The target was a bacterial carrier domain-containing protein.

Target sequence: MEQKIIGIILHEVSELNEQLDHKVAIENGENAGLYGLTGVLDSLGLVTLIVAVEQAIEDELGLAISLADERAMSQKNSPFRTIGTLADYIVKVSQEEA

Starting antibody Fv, numbered sequentially along each chain: VH: QVQLQESGPGLVKPSETLSLTCTVSGGSIDEGISLWGWIRQPPGKGLEWIGSIIVRIRIGYNPSLKSRVTISVDTSKNQFSLKMNSMTAADTAVYYCARLPLVGRSGGGLGSHHDGAYWGQGTLVTVSS VL: QSALTQPPSVSGAPGQRVAISCTGSSADIGEIDEVHWYQQLPRTAPKLLIYGNSNRPSGVPDRFSGSQSGTSASLVITGLQPEDEADYFCQSHLGFPIIKVFGTGTKVTVL

This is the structural model for those sequences.
């Protein structure tokens, strides 16, 4: 499941990169910065990515999850900072809702 | 140009439910990714974010108000609404609806799509017995 | 009641420069980004003045400027004019962009 989730995120980031001036460095794998001061996405970019990832997880894994709720409130410990932190968060959320 | 107008009662009794509606003109509330919010301001005090919605995508609420707040949308009327239960005197405030910024740091197809902010004129809601 | 900390008031004579700070005030806010600034004239709704840390909407004079570094953002008004007497609020977001937080507000007085 973790490898599938990482693959889904990488695919959706790769698609979004086609629209970005400053691309996410997907070659860095799980360490690639997404959002925050070290990330490349702005708020519109992050919302776009999260919606696409949620849809892809439902399509490929049959899981209807929500990634943008009060559990993701902290900027300091945000799950959206890197591809790796996002993948870990999705695994955690999918286990809690299974 | 997008314009917003609040409507609803100006007086609410303690323990009752506030219902406010924001009517949007000059643009569609479900076009693209746009952030629509409710904000309040007690007299002589600062702004408090109540909640926001991106239509058909996400709703977010202020954690301190979440248990008693609901935001809803009627796309056929181009409106979004606030419902706040269990009103008290501490909830007396001017209530605003707004399109809040959801903007980028640089250009690149995404960064400037929703770079404006528009506010309604505000409506005073008094909670009094 | 998360809030960004602003000074309660600042003052300046016409023509002078004033600056307003906006600082994350809790462990959960930390570093701030995508800071917006609003001007609120007496008995009116807030008006967007600066968005995305430093961008001015059309129609906002260039004597208003914004910047951000680390846990703090700043609004600077140069060439202060009588009509600038107003309340000013910063705004940012928490972990996900839909979750907003406002600053405590700063009254600017023109002497």
């Amino acid at each position: 499941m973790e490898q599938k989730i990482i693959g889904i995120i990488l695919h959706e980031v790769s698609e979004l990169n086609e629209q970005l001036d400053h691309k996410v460095a997907i070659e860095n794998g799980e360490n690639a910065g997404l959002y925050g001061l070290t990330g490349v996405l702005d708020s519109l970019g992050l919302v776009t990515l999260i919606v696409a990832v949620e849809q892809a997880i439902e399509d490929e894994l049959g899981l209807a999850i929500s990634l943008a709720d009060e559990r993701a409130m902290s900027q300091k410990n945000s799950p959206f900072r890197t591809i790796g932190t996002l993948a870990d968060y999705i695994v955690k959320v999918s286990q809690e809702e299974a | 140009q997008v314009q917003l107008q609040e409507s609803g009662p100006g007086l609410v009794k303690p323990s009752e439910t506030l219902s406010l509606t924001c009517t949007v003109s000059g643009g569609s509330i479900d076009e693209g990714i746009s952030l629509w919010g409710w904000i309040r301001q007690p007299p002589g005090k600062g702004l408090e974010w109540i909640g926001s919605i991106i239509v058909r995508i996400r709703i977010g609420y202020n954690p301190s108000l979440k248990s008693r707040v609901t935001i809803s949308v009627d796309t056929s009327k181009n409106q979004f609404s606030l419902k706040m239960n269990s009103m008290t005197a501490a909830d007396t405030a001017v209530y605003y609806c707004a399109r809040l910024p959801l903007v980028g740091r640089s250009g690149g197809g995404l960064g400037s799509h929703h770079d404006g902010a528009y506010w309604g004129q505000g409506t005073l809601v008094t909670v009094s017995s | 009641q998360s809030a960004l900390t602003q000074p309660p008031s600042v003052s300046g004579a016409p023509g002078q420069r004033v600056a307003i700070s906006c600082t994350g005030s809790s462990a959960d806010i930390g570093e701030i980004d995508e800071v917006h600034w609003y001007q609120q004239l007496p008995r009116t709704a807030p008006k967007l003045l600066i968005y995305g840390n430093s961008n001015r909407p059309s129609g906002v004079p260039d004597r208003f400027s914004g910047s951000q570094s680390g846990t703090s953002a700043s609004l600077v008004i140069t060439g202060l004019q009588p009509e600038d007497e107003a309340d000013y609020f910063c705004q940012s977001h928490l972990g996900f962009p839909i979750i907003k937080v406002f600053g405590t507000g700063t009254k600017v007085t023109v002497l």

All structures were computed, and every binding outcome was inferred from them rather than measured.

The VH Gly107Lys/VL Asp28Tyr mutant, modelled in complex with the target, seemingly bound no differently from the starting design, which remained the template. In CDR-H3, the lysine exchanged a glancing contact with target Asp21 for equally faint ones around His22 and Val40. In CDR-L1, the tyrosine lost the aspartate's marginal contact with target Ser74 to Lys76.

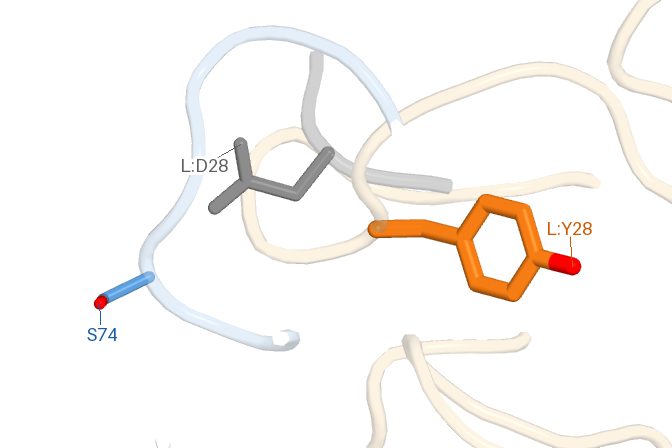
VL Asp28Tyr is shown near target Ser74, with the old side chain gray, the new one orange and the target blue. Only one of the repeated predictions is pictured each time, with dashes for its possible hydrogen bonds; the discussion ignores those that don't recur across predictions.

VH Leu110Ile with VL Glu34Ile merited a look because the pair was predicted to impair binding. VH Leu110 had rested against target Leu20 and Leu44, while VL Glu34 had hydrogen-bonded to the side chain and backbone of target Ser43. An isoleucine side chain cannot form those bonds, a plausible cost, but the mutant could not be placed reliably and neither edit was isolated.

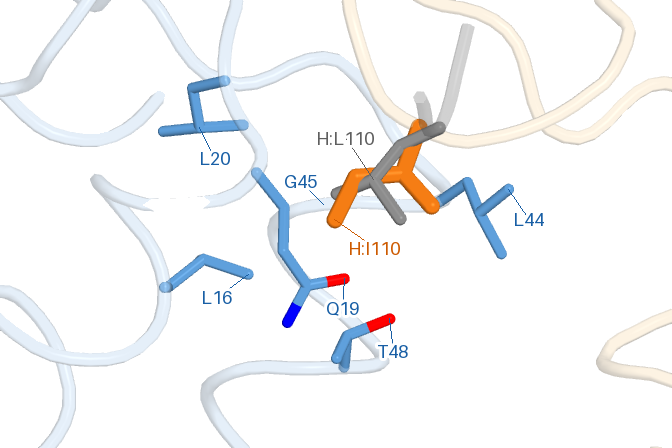
VH Leu110Ile is shown among target Leu16, Gln19, Leu20, Leu44 and Thr48.

In our computational screen, VH Arg105Asp with VH Gly107Pro was predicted to leave binding essentially unchanged. A backbone hydrogen bond from VH Arg105 to target Asp42 gave way to a close approach of like charges, while the proline, like the glycine, only grazed target Asp21. The contacts did not explain why the likely repulsion was tolerated.

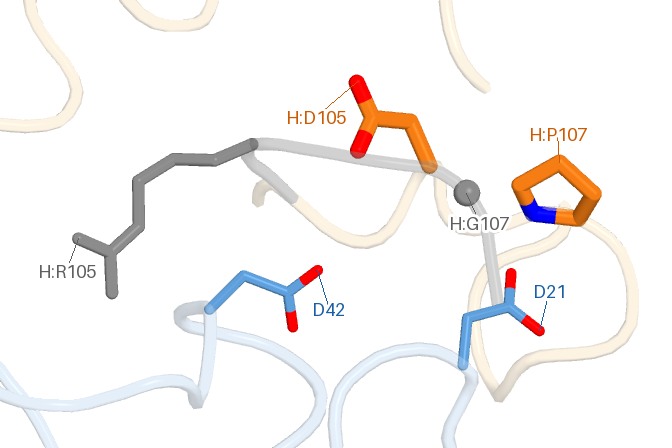
VH Arg105Asp and Gly107Pro are shown near target Asp21 and Asp42, with the old binder overlaid on the new pose.

The VH Ile33Val/VH Leu102Lys mutant, modelled with the target, was seemingly a weaker binder. VH Ile33 in CDR-H1 had contacted target Leu44 and Val47, and VH Leu102 in CDR-H3 had contacted target Ser43 and Leu44. No dependable pose emerged, so either a smaller side chain or a new charge against this largely hydrophobic helix could have been responsible.

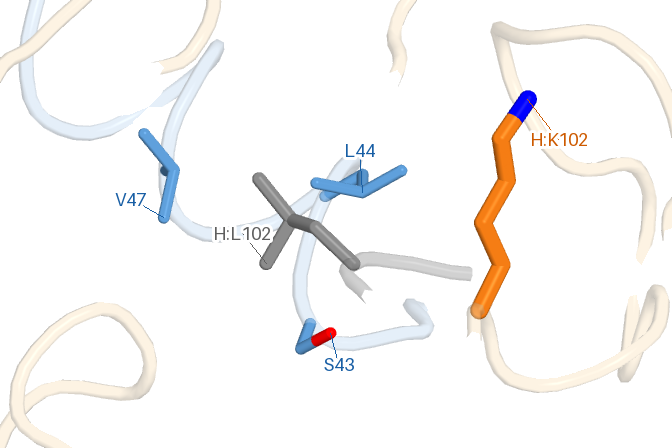
VH Leu102Lys is shown beside target Ser43, Leu44 and Val47.

VH Arg58Gly was of interest because it greatly improved predicted binding, and it became the template. This CDR-H2 edit removed a salt bridge to target Glu54 and contact with Ala68, and the glycine made no lasting contact itself. Elsewhere, VH Ile57 reached target Ile50 and VH Leu110 reached target Thr48, although VL Phe96 left target Val47. Removing the bulky arginine may have let neighbouring loops settle more favorably, outweighing the salt bridge.

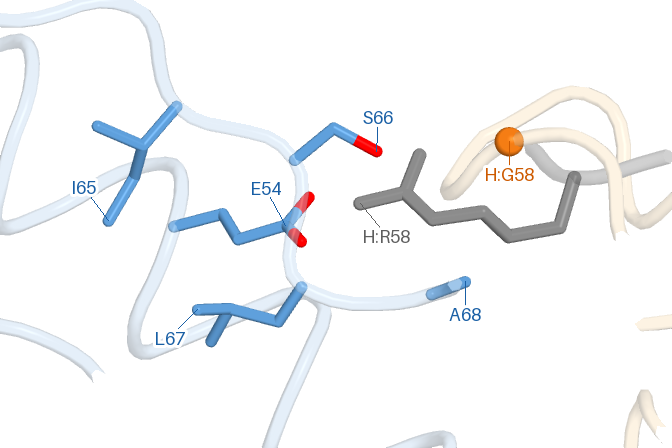
VH Arg58Gly is shown with target Glu54 and Ile65 to Ala68.

In the screen, VH Ser106Asn with VH His114Tyr was predicted to leave binding much the same, and the template was kept. Neither original residue had engaged the target steadily. The asparagine lay against target Leu20 and His22, hydrogen-bonded to the backbones of Asp21, His22 and Val40, and bonded to Asp42 through its own backbone. The tyrosine stayed unengaged. VH Leu110 lost contact with target Leu44 and Thr48, possibly offsetting the polar gains.

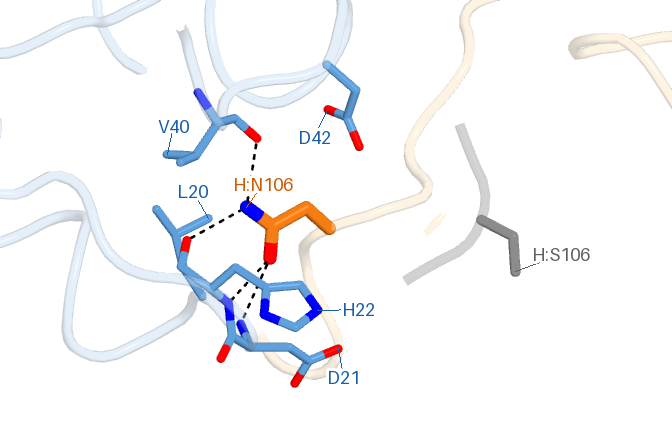
VH Ser106Asn is shown with target Leu20 to His22, Val40 and Asp42, with the old binder superposed on the new pose.

The modelled VH Gly107Asn mutant seemed no different from the template as a binder. Glycine had skimmed target Asp21, and asparagine merely extended this to Gln19 and Leu20, apparently without finding a partner for its amide.

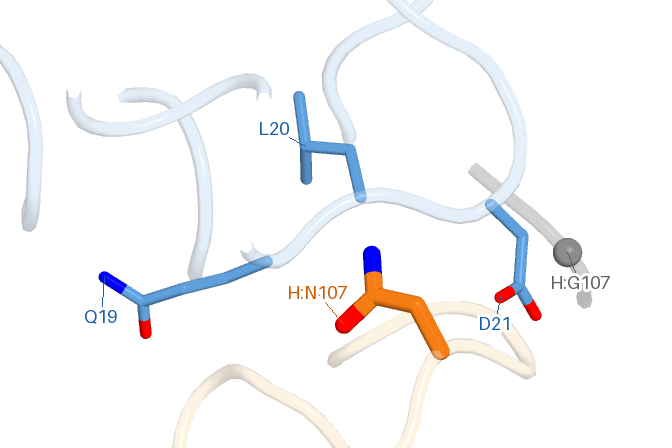
VH Gly107Asn is shown near target Gln19, Leu20 and Asp21, with the old binder overlaid on the new pose.

VL Pro97Leu merited a look because it was predicted to impair binding severely. This CDR-L3 proline had fitted against target Tyr35, Ser43, Leu46 and Val47, whereas leucine retained only Ser43 and Val47. Packing was also lost between VL His93 and target Tyr35, VH Ile57 and target Ile50, and VH Pro63 and target Met73. New CDR-H3 hydrogen bonds did not compensate. The compact proline ring probably both suited this surface and held the loop in shape.

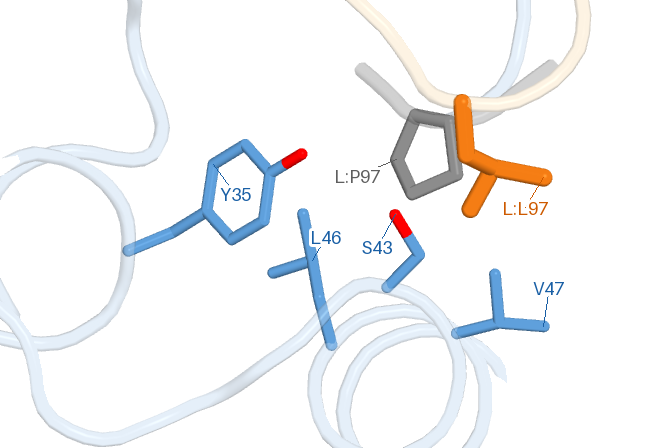
VL Pro97Leu is shown against target Tyr35, Ser43, Leu46 and Val47.

In our calculations, VH Gly104Asn with VL Ile99Lys was predicted to weaken binding. The asparagine traded a faint contact with target Asp42 for packing against Leu44. The lysine kept the isoleucine's contact with target Met73 and added a salt bridge to Glu70. Around that methionine, VH Pro63 and VL Leu94 gave way to VL Phe96 and VL Ile98. A charge may have suited this nonpolar cluster poorly, though the edits were not separated.

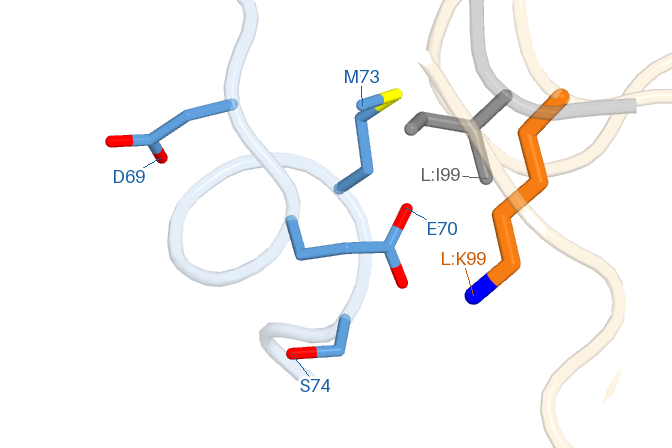
VL Ile99Lys is shown with target Asp69, Glu70, Met73 and Ser74.

The VH Gly111Pro mutant, modelled in the complex, seemingly bound as the template did. Only a slight brush with target Leu44 disappeared, suggesting that this CDR-H3 position contributed little and could tolerate a stiffer backbone.

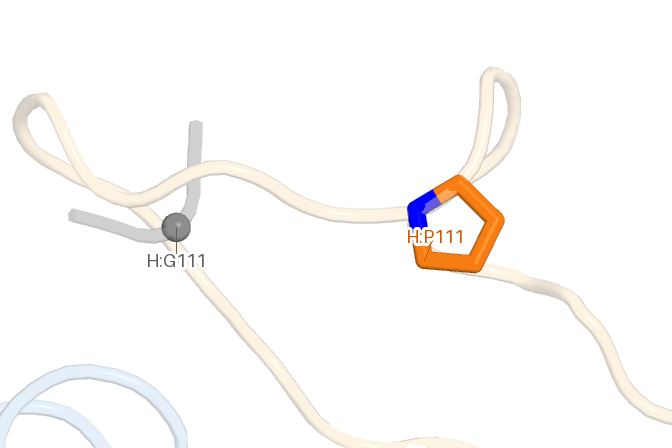
VH Gly111Pro is shown with the old binder overlaid on the new pose and no target residue close enough to draw.

VH Gly107Leu with VH Leu110Ala was of interest because the pair hardly moved predicted binding. Alanine gave up contacts with target Leu16, Gln19, Leu20, Leu44 and Thr48. The new leucine, replacing a scarcely engaged glycine, covered target Gln19, Leu20, Leu44 and Gly45, and VH His114 also met target Leu44. One leucine seems to have stood in for the other. The template was retained.

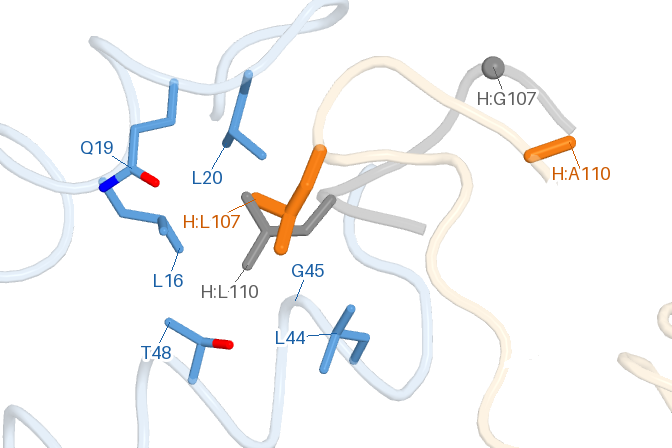
VH Gly107Leu and Leu110Ala are shown around target Gln19, Leu20, Leu44 and Thr48, with the old binder superposed on the new pose.

In our computational screen, VL Ile32Thr with VL Gly95Val was predicted to weaken binding sharply. VL residue 32 stayed peripheral, grazing target Tyr35 instead of Gln75. The backbone of VL Gly95 had hydrogen-bonded to target Ala72 and Ser78, but valine sat against Ser43 and Val47 in a shifted pose. CDR-H3 gained hydrogen bonds while VH contacts with target Ile50, Glu70 and Met73 were lost. The branched valine may have been incompatible with the original CDR-L3 conformation.

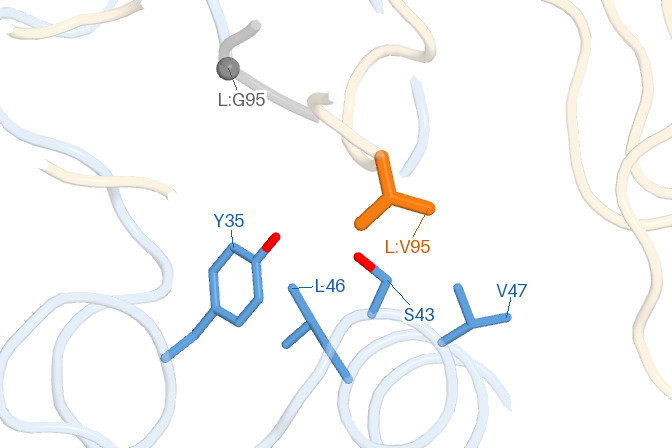
VL Gly95Val is shown with target Tyr35, Ser43, Leu46 and Val47, with the old binder overlaid on the new pose.

The VH Ile33Phe/VL Gly95Asn mutant, modelled with the target, was seemingly a stronger binder and became the template. Phenylalanine kept the isoleucine's contacts with target Leu44, Val47 and Thr48 and extended to Val51, while VH Ile54 and VH Ile57 lost contacts on that helix. Asparagine replaced the glycine's hydrogen bonds with one to the backbone of target Gln75 and rested against Ser78. Broader aromatic coverage of the helix, an amide suited to the polar loop, or both could have helped.

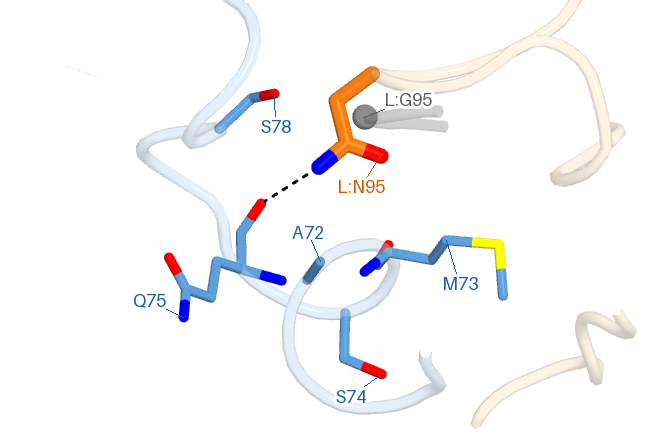
VL Gly95Asn is shown beside target Ala72 to Gln75 and Ser78.

VL Phe96Tyr with VL Pro97Leu deserved a look because the pair greatly impaired predicted binding. The phenylalanine had nestled among target Leu46, Ile50, Ala68, Met73 and Phe80. Tyrosine touched only Ala72, Met73 and Phe80, perhaps because its hydroxyl suited the nonpolar pocket poorly. Leucine lost the proline's contacts with target Tyr35 and Ser43. Since VL Pro97Leu alone had already been very damaging, the tyrosine's share remained uncertain.

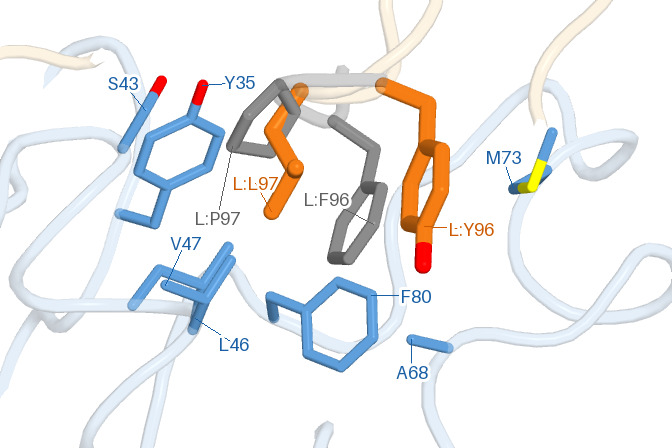
VL Phe96Tyr and Pro97Leu are shown among target Tyr35, Ser43, Leu46, Val47, Ala68, Met73 and Phe80.

In the screen, VH Phe33Glu with VH Gly60Arg was predicted to weaken binding greatly. Glutamate retained target Leu44 but lost Val47, Thr48 and Val51, consistent with a carboxylate being ill suited to a hydrophobic face. Arginine, replacing a glycine that had skimmed target Met73, hydrogen-bonded to target Ser66 and the Ala68 backbone. Those bonds did not rescue the mutant, and the added bulk may have contributed to the loss.

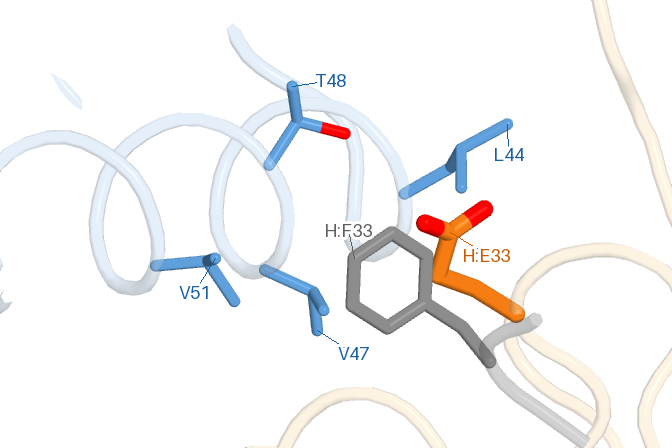
VH Phe33Glu is shown against target Leu44, Val47, Thr48 and Val51.

The modelled VH Ser106Asn/VL Ile99Phe mutant appeared to be a stronger binder and became the template. Unlike serine, the asparagine again hydrogen-bonded to target Asp21, His22, Val40 and Asp42. Phenylalanine kept the isoleucine's contact with target Met73 and added Ala68 and Asp69. VH Pro63 and VL Leu94 regained target Met73, although VL Phe96 and VL Pro97 lost some packing. The asparagine's earlier neutral result hinted at a role for the phenylalanine, but that mutant had a different template and partner edit.

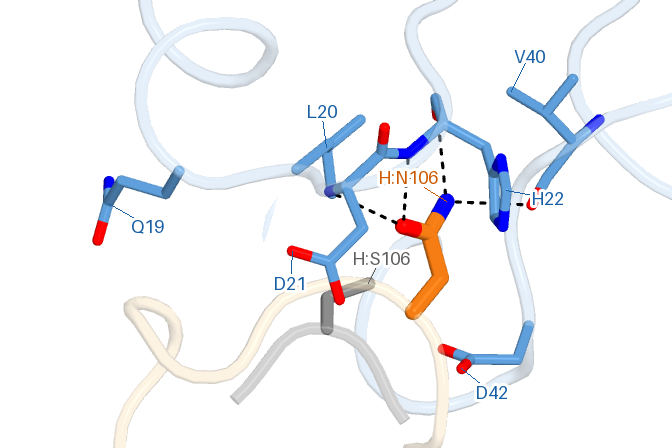
VH Ser106Asn is shown with target Gln19 to His22, Val40 and Asp42.

VH Gly107Arg was of interest because it left predicted binding about level. The glycine's backbone hydrogen bond to target Asp21 was replaced by arginine bonds to Gln19 and Thr48 and contact with Leu44. VH Leu110 lost target Gln19 and Leu44, suggesting that arginine mostly took over surface already covered.

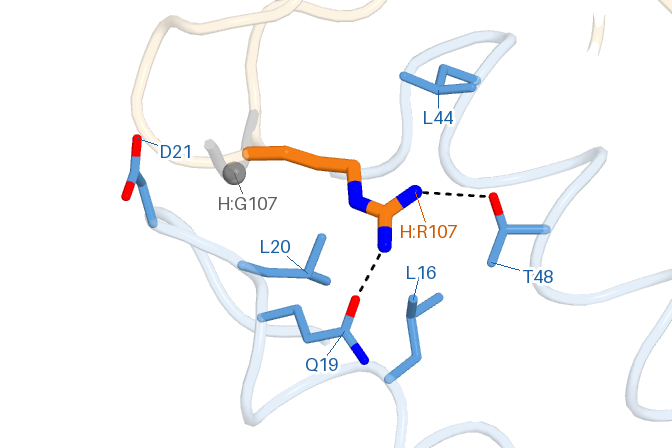
VH Gly107Arg is shown among target Gln19, Asp21, Leu44 and Thr48.

In our calculations, VL Ala27Gly was predicted to leave binding essentially unchanged. Both residues only brushed target Lys76, so the methyl group at this CDR-L1 position probably mattered little.

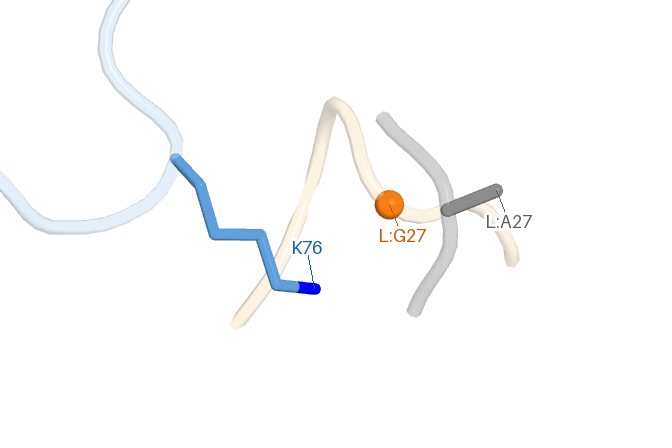
VL Ala27Gly is shown near target Lys76.

The best design carried VH Ile33Phe, Arg58Gly and Ser106Asn with VL Gly95Asn and Ile99Phe. Its interface was modelled with confidence, and it was predicted to bind far better than the starting Fv.

Final sequence: VH: QVQLQESGPGLVKPSETLSLTCTVSGGSIDEGFSLWGWIRQPPGKGLEWIGSIIVRIGIGYNPSLKSRVTISVDTSKNQFSLKMNSMTAADTAVYYCARLPLVGRNGGGLGSHHDGAYWGQGTLVTVSS VL: QSALTQPPSVSGAPGQRVAISCTGSSADIGEIDEVHWYQQLPRTAPKLLIYGNSNRPSGVPDRFSGSQSGTSASLVITGLQPEDEADYFCQSHLNFPIFKVFGTGTKVTVL

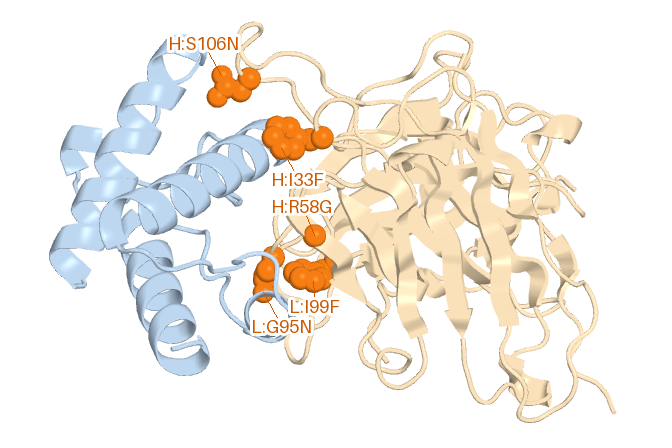
The final complex is shown with the target pale blue, the binder pale orange and the side chains that differ from the start as orange spheres.

Overall, the predictions favored nonpolar coverage of the target helix from Ser43 to Val51, supplied by VH Phe33, VH Leu102, VL Phe96 and VL Pro97, with VL Glu34 hydrogen-bonding to target Ser43. The clearest preferences, each isolated by a single edit, were glycine over arginine at VH 58 and proline over leucine at VL 97. Paired edits supported aromatic rings at VH 33 and at VL 99, beside target Met73, and asparagines at VL 95 and VH 106, where amides could reach the backbone of target loops. VH 107 tolerated varied side chains without evident gain.

The predictions disfavored mutants that placed charge at VH 33, VH 102 or VL 99, valine at VL 95, or isoleucine at VL 34, although each came with another edit. Added salt bridges and hydrogen bonds tended to bring no predicted benefit when existing hydrophobic packing was disturbed.